Side-chain replacements in a minibinder against a Gemmata response regulator

The target was a response regulator from Gemmata, possibly a single domain of it, with this sequence: MLAPVGSLVLVVDDDPAVRAVVSLMVTHLGHTALVATCGAEAVALAAERNPTAALLDVRMPGMDGPATLDALRAFDPAIQCAFLTGHPGEYAEGELYGRGAVAVLAKPVTLTTLGAALDRALSPVTV

The starting design was an 89-residue minibinder: SEEEIKRKTDEYVRMVVEIFARIVGLRRKGEFTIKIIEDLQKETRELREKVKELKYEMMKEMLLDAADILLDMLKEARRRVESGEGPNN

This is the structural model for those sequences.
Amino acid sequence: MLAPVGSLVLVVDDDPAVRAVVSLMVTHLGHTALVATCGAEAVALAAERNPTAALLDVRMPGMDGPATLDALRAFDPAIQCAFLTGHPGEYAEGELYGRGAVAVLAKPVTLTTLGAALDRALSPVTV
Amino acid sequence: SEEEIKRKTDEYVRMVVEIFARIVGLRRKGEFTIKIIEDLQKETRELREKVKELKYEMMKEMLLDAADILLDMLKEARRRVESGEGPNN
Repeated sequence: MLAPVGSLVLVVDDDPAVRAVVSLMVTHLGHTALVATCGAEAVALAAERNPTAALLDVRMPGMDGPATLDALRAFDPAIQCAFLTGHPGEYAEGELYGRGAVAVLAKPVTLTTLGAALDRALSPVTV
Repeated sequence: SEEEIKRKTDEYVRMVVEIFARIVGLRRKGEFTIKIIEDLQKETRELREKVKELKYEMMKEMLLDAADILLDMLKEARRRVESGEGPNN
């Protein structure tokens, strides 16, 4: 079981508190956090920096989380995405998983749930 | 020592995460009171003071930034409680 240490993880959320706390957690777990405030910024940063994984807020103004996932995977089919949701029932979880998400986490996110999601996102595809 | 620094860093990260979760939970349930807000502010400020002595510059800066954001959330929570408790037009 070998998770890449120091992987680049994109954190996308329009809430500055969520961005700060999630990026702190990502960094504490041994990865590098790349933060975006919206879906459009996330796509631009991903094209430039090629993150291995993305943590996407489901609901954002303009380009929402699902649209952002679609855009990211259109140019990087290997990127592994997880959603962060603040409102249960906001989207059907089956729909989020159907778009290719490896995890859907309820906010507020904990070190335990975030760590598990990153382990799934950063594990080799064959496992 | 490096082990002590690592232990303190883990402690402070967990405190930030826990305080954030309590703030979000209280906001969601509509359970903020002035007393609860003041207690959380005191806890967050005390954490902030401990973090200033951390010998891990990158994490120190991230933790201080996070603590300041938590204090901003609590300031906003206070404004909402005070507005909802009295006429402020």

The site was a largely nonpolar helical surface on the target, running from P16 to H28, together with L111 and loop residues including G86, K107 and P108. The binder met it with its first and third helices. Target L24 lay among binder V13, V16, M59, M62 and L63, while binder F20 rested against target A17, V18 and V21. Hydrogen bonds ran from binder D10 to target H28, and from binder R28 to the backbone of target G86 and K107.

Every structure and every effect on binding described here came from computer prediction, not measurement. Each variant carried one replacement in the binder and was compared with the baseline, the best design up to that point.

The first replacement was M62F, in helix 3, where methionine lay against target S23, L24 and T27. This variant was predicted to bind the target far more loosely. The phenylalanine version could not be placed on the target with confidence, so its contacts were unknown. A rigid ring may have fitted poorly where a flexible chain had followed the helix surface.

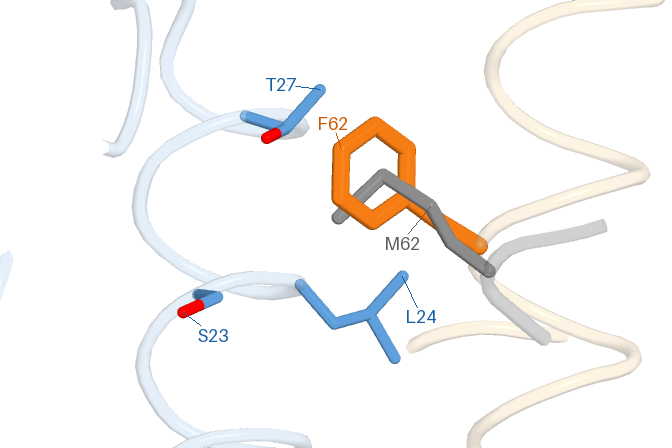
M62F beside target S23, L24 and T27, with the old side chain gray, the new one orange and target residues blue. Only one of the repeated predictions is pictured each time, with dashes for its possible hydrogen bonds; some don't hold up in repeat predictions, and the text doesn't count them.

V13I added one carbon to a helix 1 valine that touched target L24, H28 and L111. The computed result was much weaker binding, and no reliable arrangement of the complex emerged. That so modest a change cost so much suggested that the valine had little room to spare.

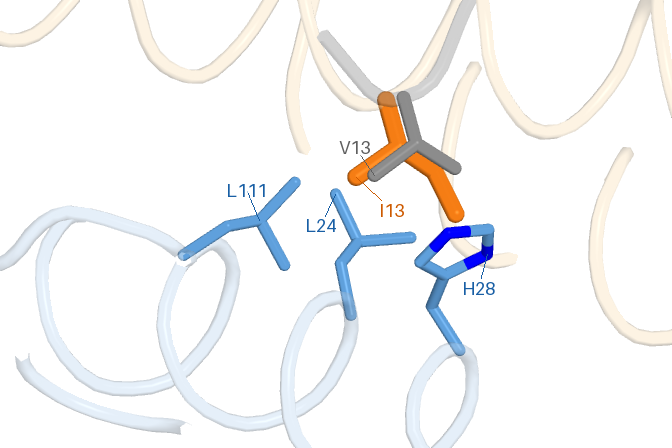
V13I with target L24, H28 and L111.

D65L put a nonpolar side chain in place of a helix 3 aspartate that only grazed target A20. It was predicted to be strongly detrimental to binding. The leucine found no lasting contact with the target, so the charge was given up for no new packing, although the contacts did not explain the size of the loss.

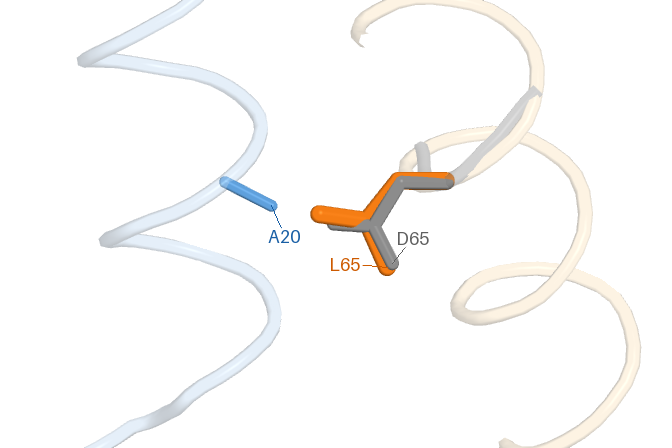
D65L near target A20.

V16N replaced a helix 1 valine that leaned on target L24. The model had this variant binding far more loosely and gave it no trustworthy position on the target. Asparagine's amide needs hydrogen-bond partners, which a leucine side chain cannot supply, so polarity was a likely cause.

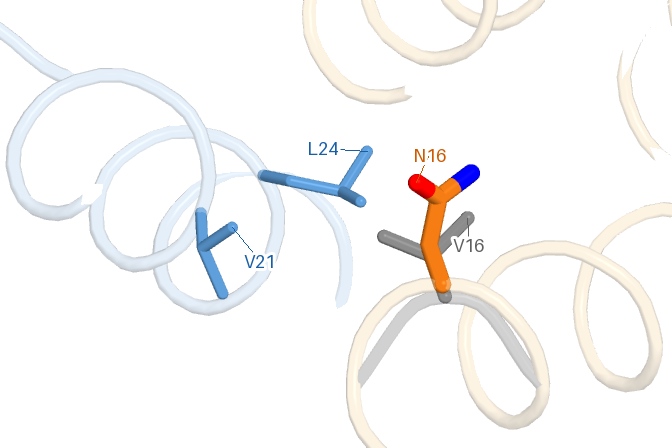
V16N with target V21 and L24.

Y56S removed an aromatic ring from the binder loop before helix 3, where the tyrosine had no consistent contact with the target. Computed binding was much weaker. Serine made no such contact either, but nearby binder M59 lost its contact with target T27. The tyrosine may have helped position the start of helix 3.

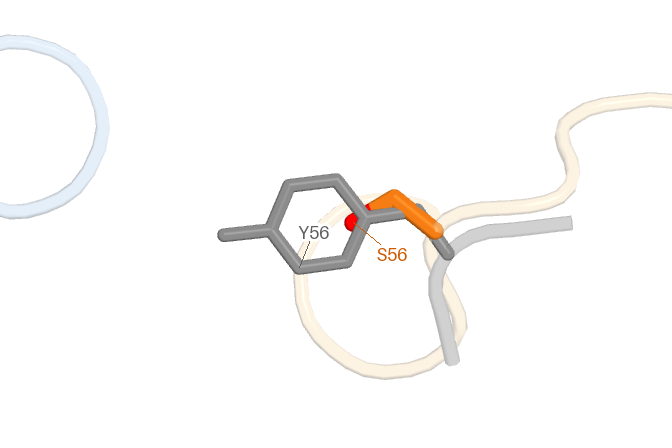
Y56S, with no target residue close enough to be drawn.

R27H changed a helix 1 arginine that had no stable contact with the target. The replacement was predicted to be detrimental, though less so than the preceding ones. Histidine also stayed out of contact, leaving the result unexplained by packing. One possibility was that arginine's positive charge had been useful at a distance from target D15.

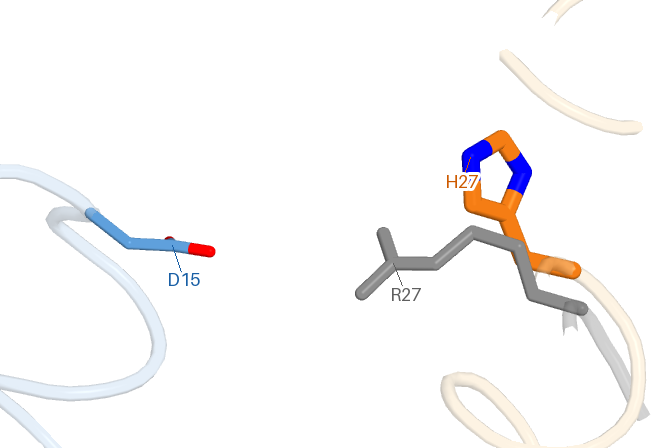
R27H and target D15.

L70F enlarged a helix 3 leucine that did not consistently reach the target. This variant was predicted to bind far more tightly, and it became the baseline. The phenylalanine now lay against target V21, which binder F20 also touched. Its ring probably filled an open space and covered nonpolar surface that leucine had left exposed.

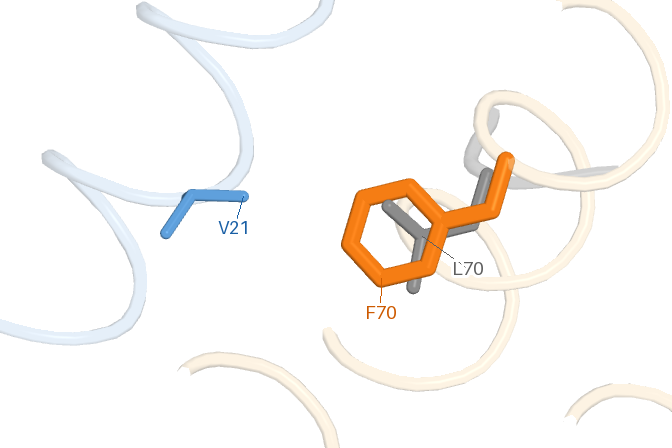
L70F with target V21.

M62T returned to the binder methionine that spanned target S23, L24 and T27. The calculation gave much weaker binding, with no dependable placement of the binder. Threonine is short, polar and branched near the backbone. Taken with M62F, this suggested that the position needed methionine's combination of reach and flexibility.

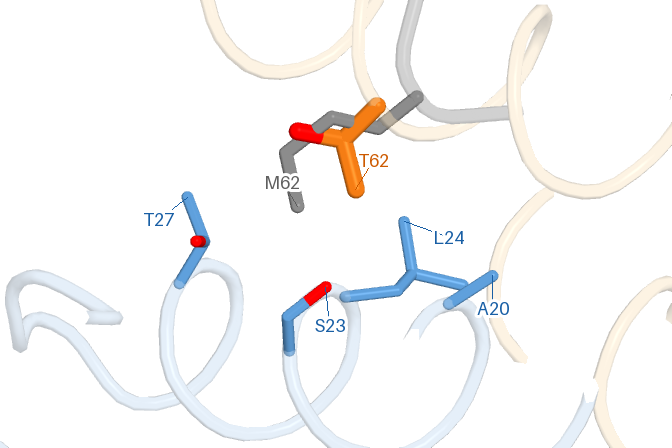
M62T with target A20, S23, L24 and T27.

E53K reversed a charge in helix 2, where glutamate had no regular contact with the target. It was predicted to be beneficial for binding, and it joined L70F in the baseline. Lysine did not engage the target either, so contacts could not account for the gain. A better charge balance, within the binder or between the proteins, was one possible reason.

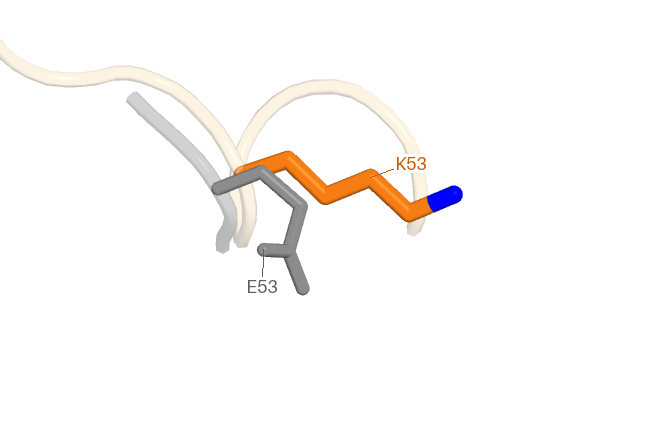
E53K, with no target residue near enough to be shown.

L63I exchanged a helix 3 leucine touching target L24 for its isomer. In the prediction, this variant bound about as well as the baseline, and leucine was kept. Isoleucine preserved the contact with target L24, so nonpolar bulk apparently mattered more here than the position of the branch.

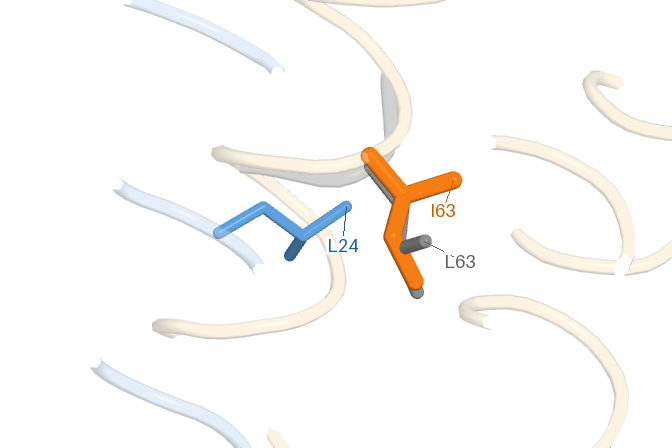
L63I with target L24.

V13H brought a polar ring to the binder position bounded by target L24, H28 and L111. The computed outcome was much weaker binding, and the structure of the complex was left uncertain. Histidine is larger than valine, so crowding was again plausible, perhaps compounded by burying its nitrogens beside leucines.

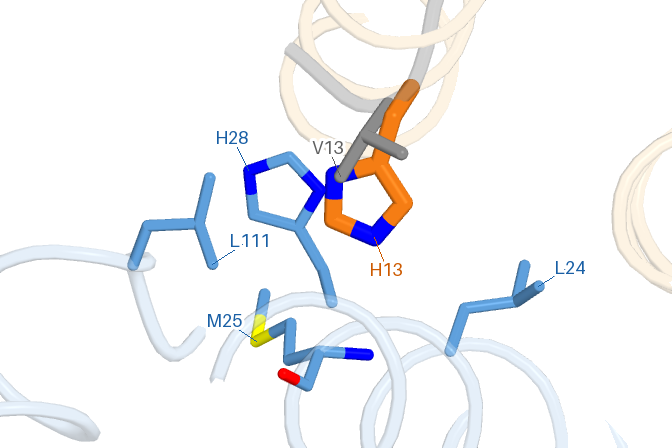
V13H with target L24, M25, H28 and L111.

R14I replaced a helix 1 arginine that rested against target L111. It was predicted to be roughly neutral and was not carried forward. Isoleucine only brushed target L111, and binder R28 lost its hydrogen bond to the backbone of target K107. Neither interaction seemed decisive alone.

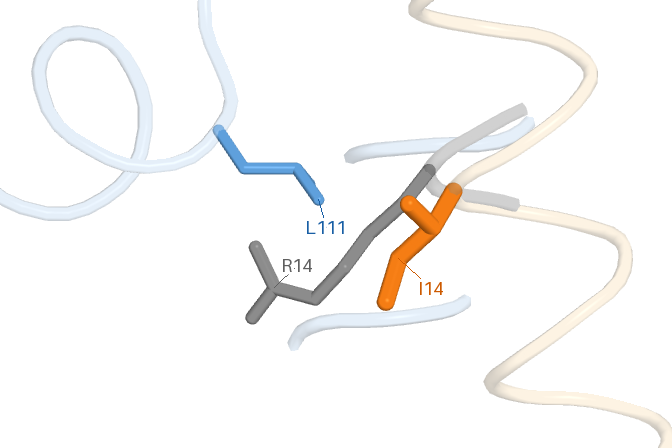
R14I with target L111.

V13M tried a longer, flexible side chain in place of the binder valine touching target L24, H28 and L111. The variant was predicted to bind far more loosely. Methionine kept those neighbours and also reached target M25, but binder D10 no longer packed against target H28. The extra bulk probably disturbed the seating of helix 1, a reminder that touching more residues need not mean fitting better.

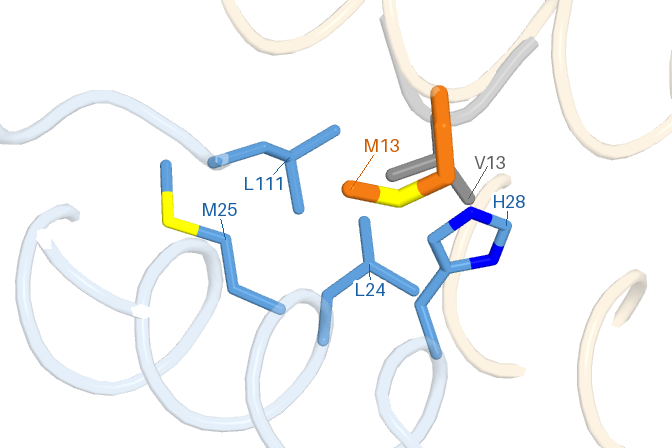
V13M with target L24, M25, H28 and L111.

F70M removed the binder ring that had settled against target V21. Computed binding fell sharply. Methionine, like the original leucine, failed to hold a contact with the target. Nonpolar character alone therefore seemed insufficient here, and the broad aromatic ring was probably what bridged the gap.

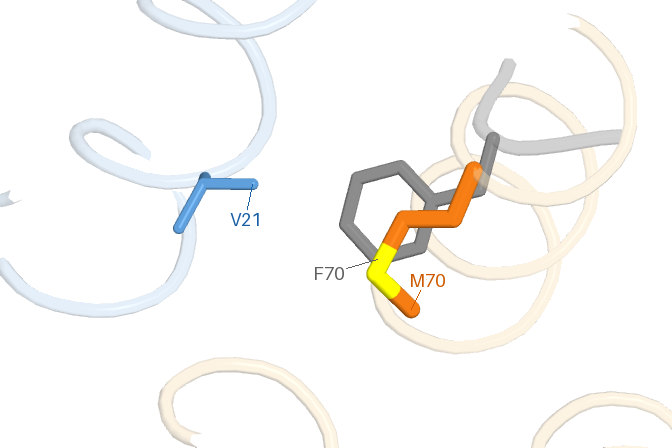
F70M with target V21.

V16S put a small hydroxyl-bearing residue in place of the binder valine next to target L24. It was predicted to be highly detrimental. Serine scarcely reached that leucine, and the hydrogen bond from binder R28 to target K107 was lost. Together with V16N, this pointed to a need for nonpolar cover over target L24.

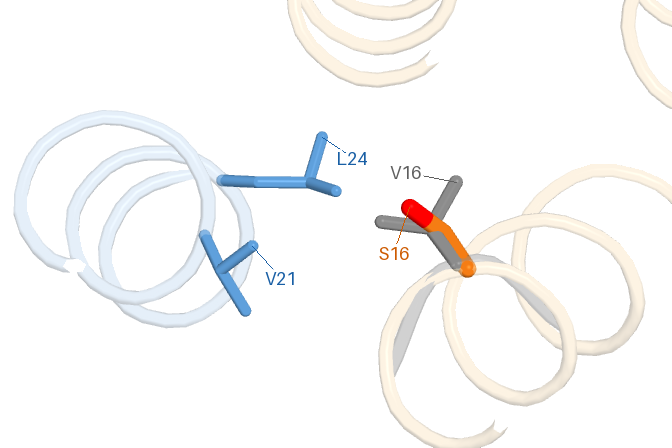
V16S with target V21 and L24.

V13I was then tried on the baseline carrying L70F+E53K, where binder V13 still touched target L24, H28 and L111. Predicted binding was again far looser. This time the contacts could be read: isoleucine kept target L24 and H28 but lost L111, while binder I69 gained target P16. The binder may have shifted to accommodate the extra carbon, consistent with the difficulty of every larger residue tried here.

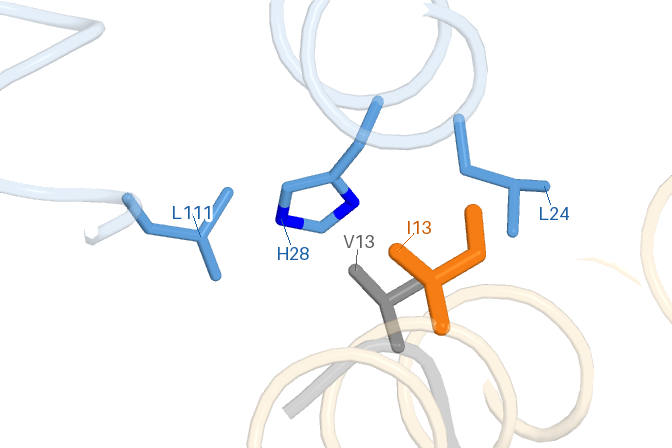
V13I on the updated baseline, with target L24, H28 and L111.

F20L shrank the helix 1 ring that covered target A17, V18 and V21. The computed effect was weaker binding, a clear but not drastic loss. Leucine retained target A17 and V21 but not V18. Binder V16 picked up target V21, and binder R28 lost its hydrogen bond to target K107. The smaller side chain probably covered this patch less completely.

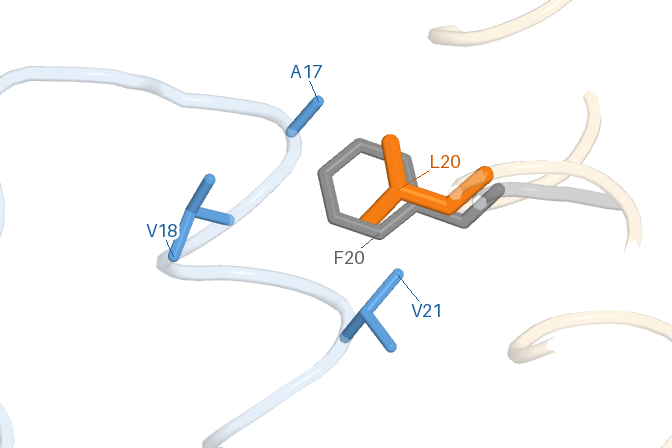
F20L with target A17, V18 and V21.

V17F enlarged a helix 1 valine that touched target M25. It was predicted to be very detrimental to binding. The ring reached target V21 and L111 as well as M25, but binder A21 came away from target P108 and binder R28 lost its bond to target K107. The ring likely acted as a wedge, lifting helix 1 from the target loop.

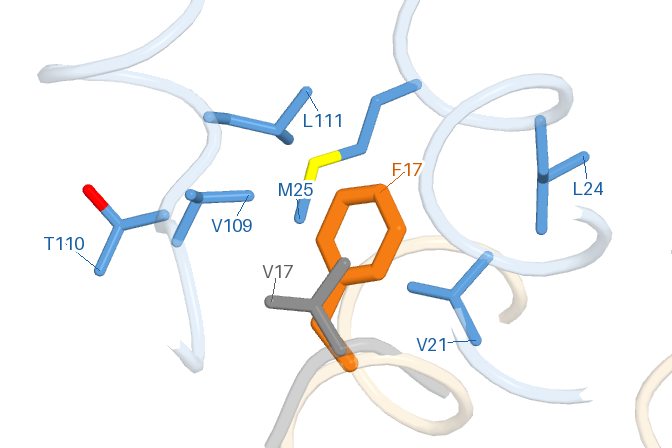
V17F with target V21, L24, M25, V109, T110 and L111.

M58Q replaced a helix 3 methionine that, in this baseline, lay against target T27. The variant was predicted to bind about as well as the baseline, and methionine was retained. Glutamine made only glancing contact with target T27, suggesting that this peripheral position contributed little and could tolerate polarity.

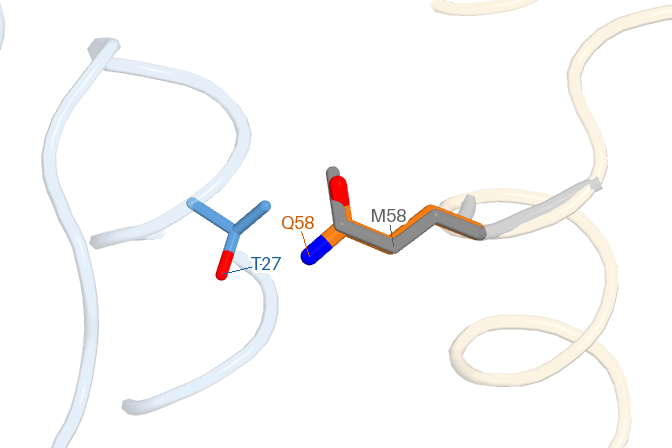
M58Q with target T27.

The best design overall was L70F+E53K, predicted with a confident interface to bind far better than the starting design. Its sequence was: SEEEIKRKTDEYVRMVVEIFARIVGLRRKGEFTIKIIEDLQKETRELREKVKKLKYEMMKEMLLDAADIFLDMLKEARRRVESGEGPNN

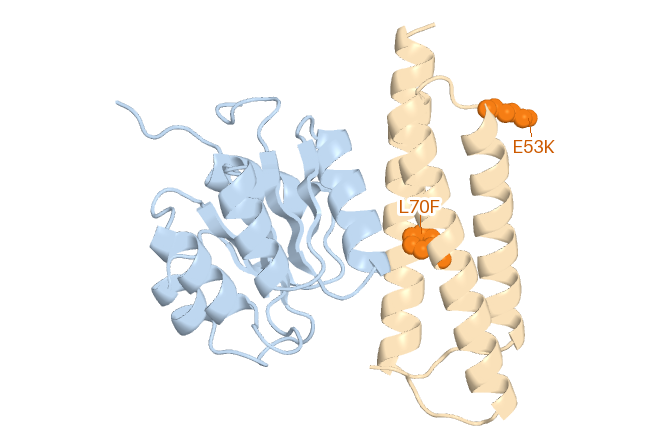
The final complex, with the target pale blue, the binder pale orange and the side chains that differ from the start as orange spheres.

Against this target, the predictions favored close nonpolar packing from binder helices 1 and 3. Around target L24, they favored valine at binder positions 13 and 16, flexible methionine at 62, and either leucine or isoleucine at 63. Valine also suited binder position 17, against target M25. Around target V21, they favored phenylalanine at both 20 and 70, the latter supplying the one large gain. The final design also kept binder M59 against target L24, T27 and H28, and the hydrogen bonds from binder D10 and R28, although these residues were never replaced.

The predictions disfavored extra bulk at binder positions 13 and 17, polar residues at 16, a ring or a short polar side chain at 62, and the aliphatic alternatives tried at 20 and 70. Positions 14 and 58 tolerated the replacements tested. Residues with little or no target contact still mattered, since the predictions favored lysine at binder position 53 and keeping R27, Y56 and D65. Enlarging a side chain appeared to help where it filled open space without displacing the contacts already made.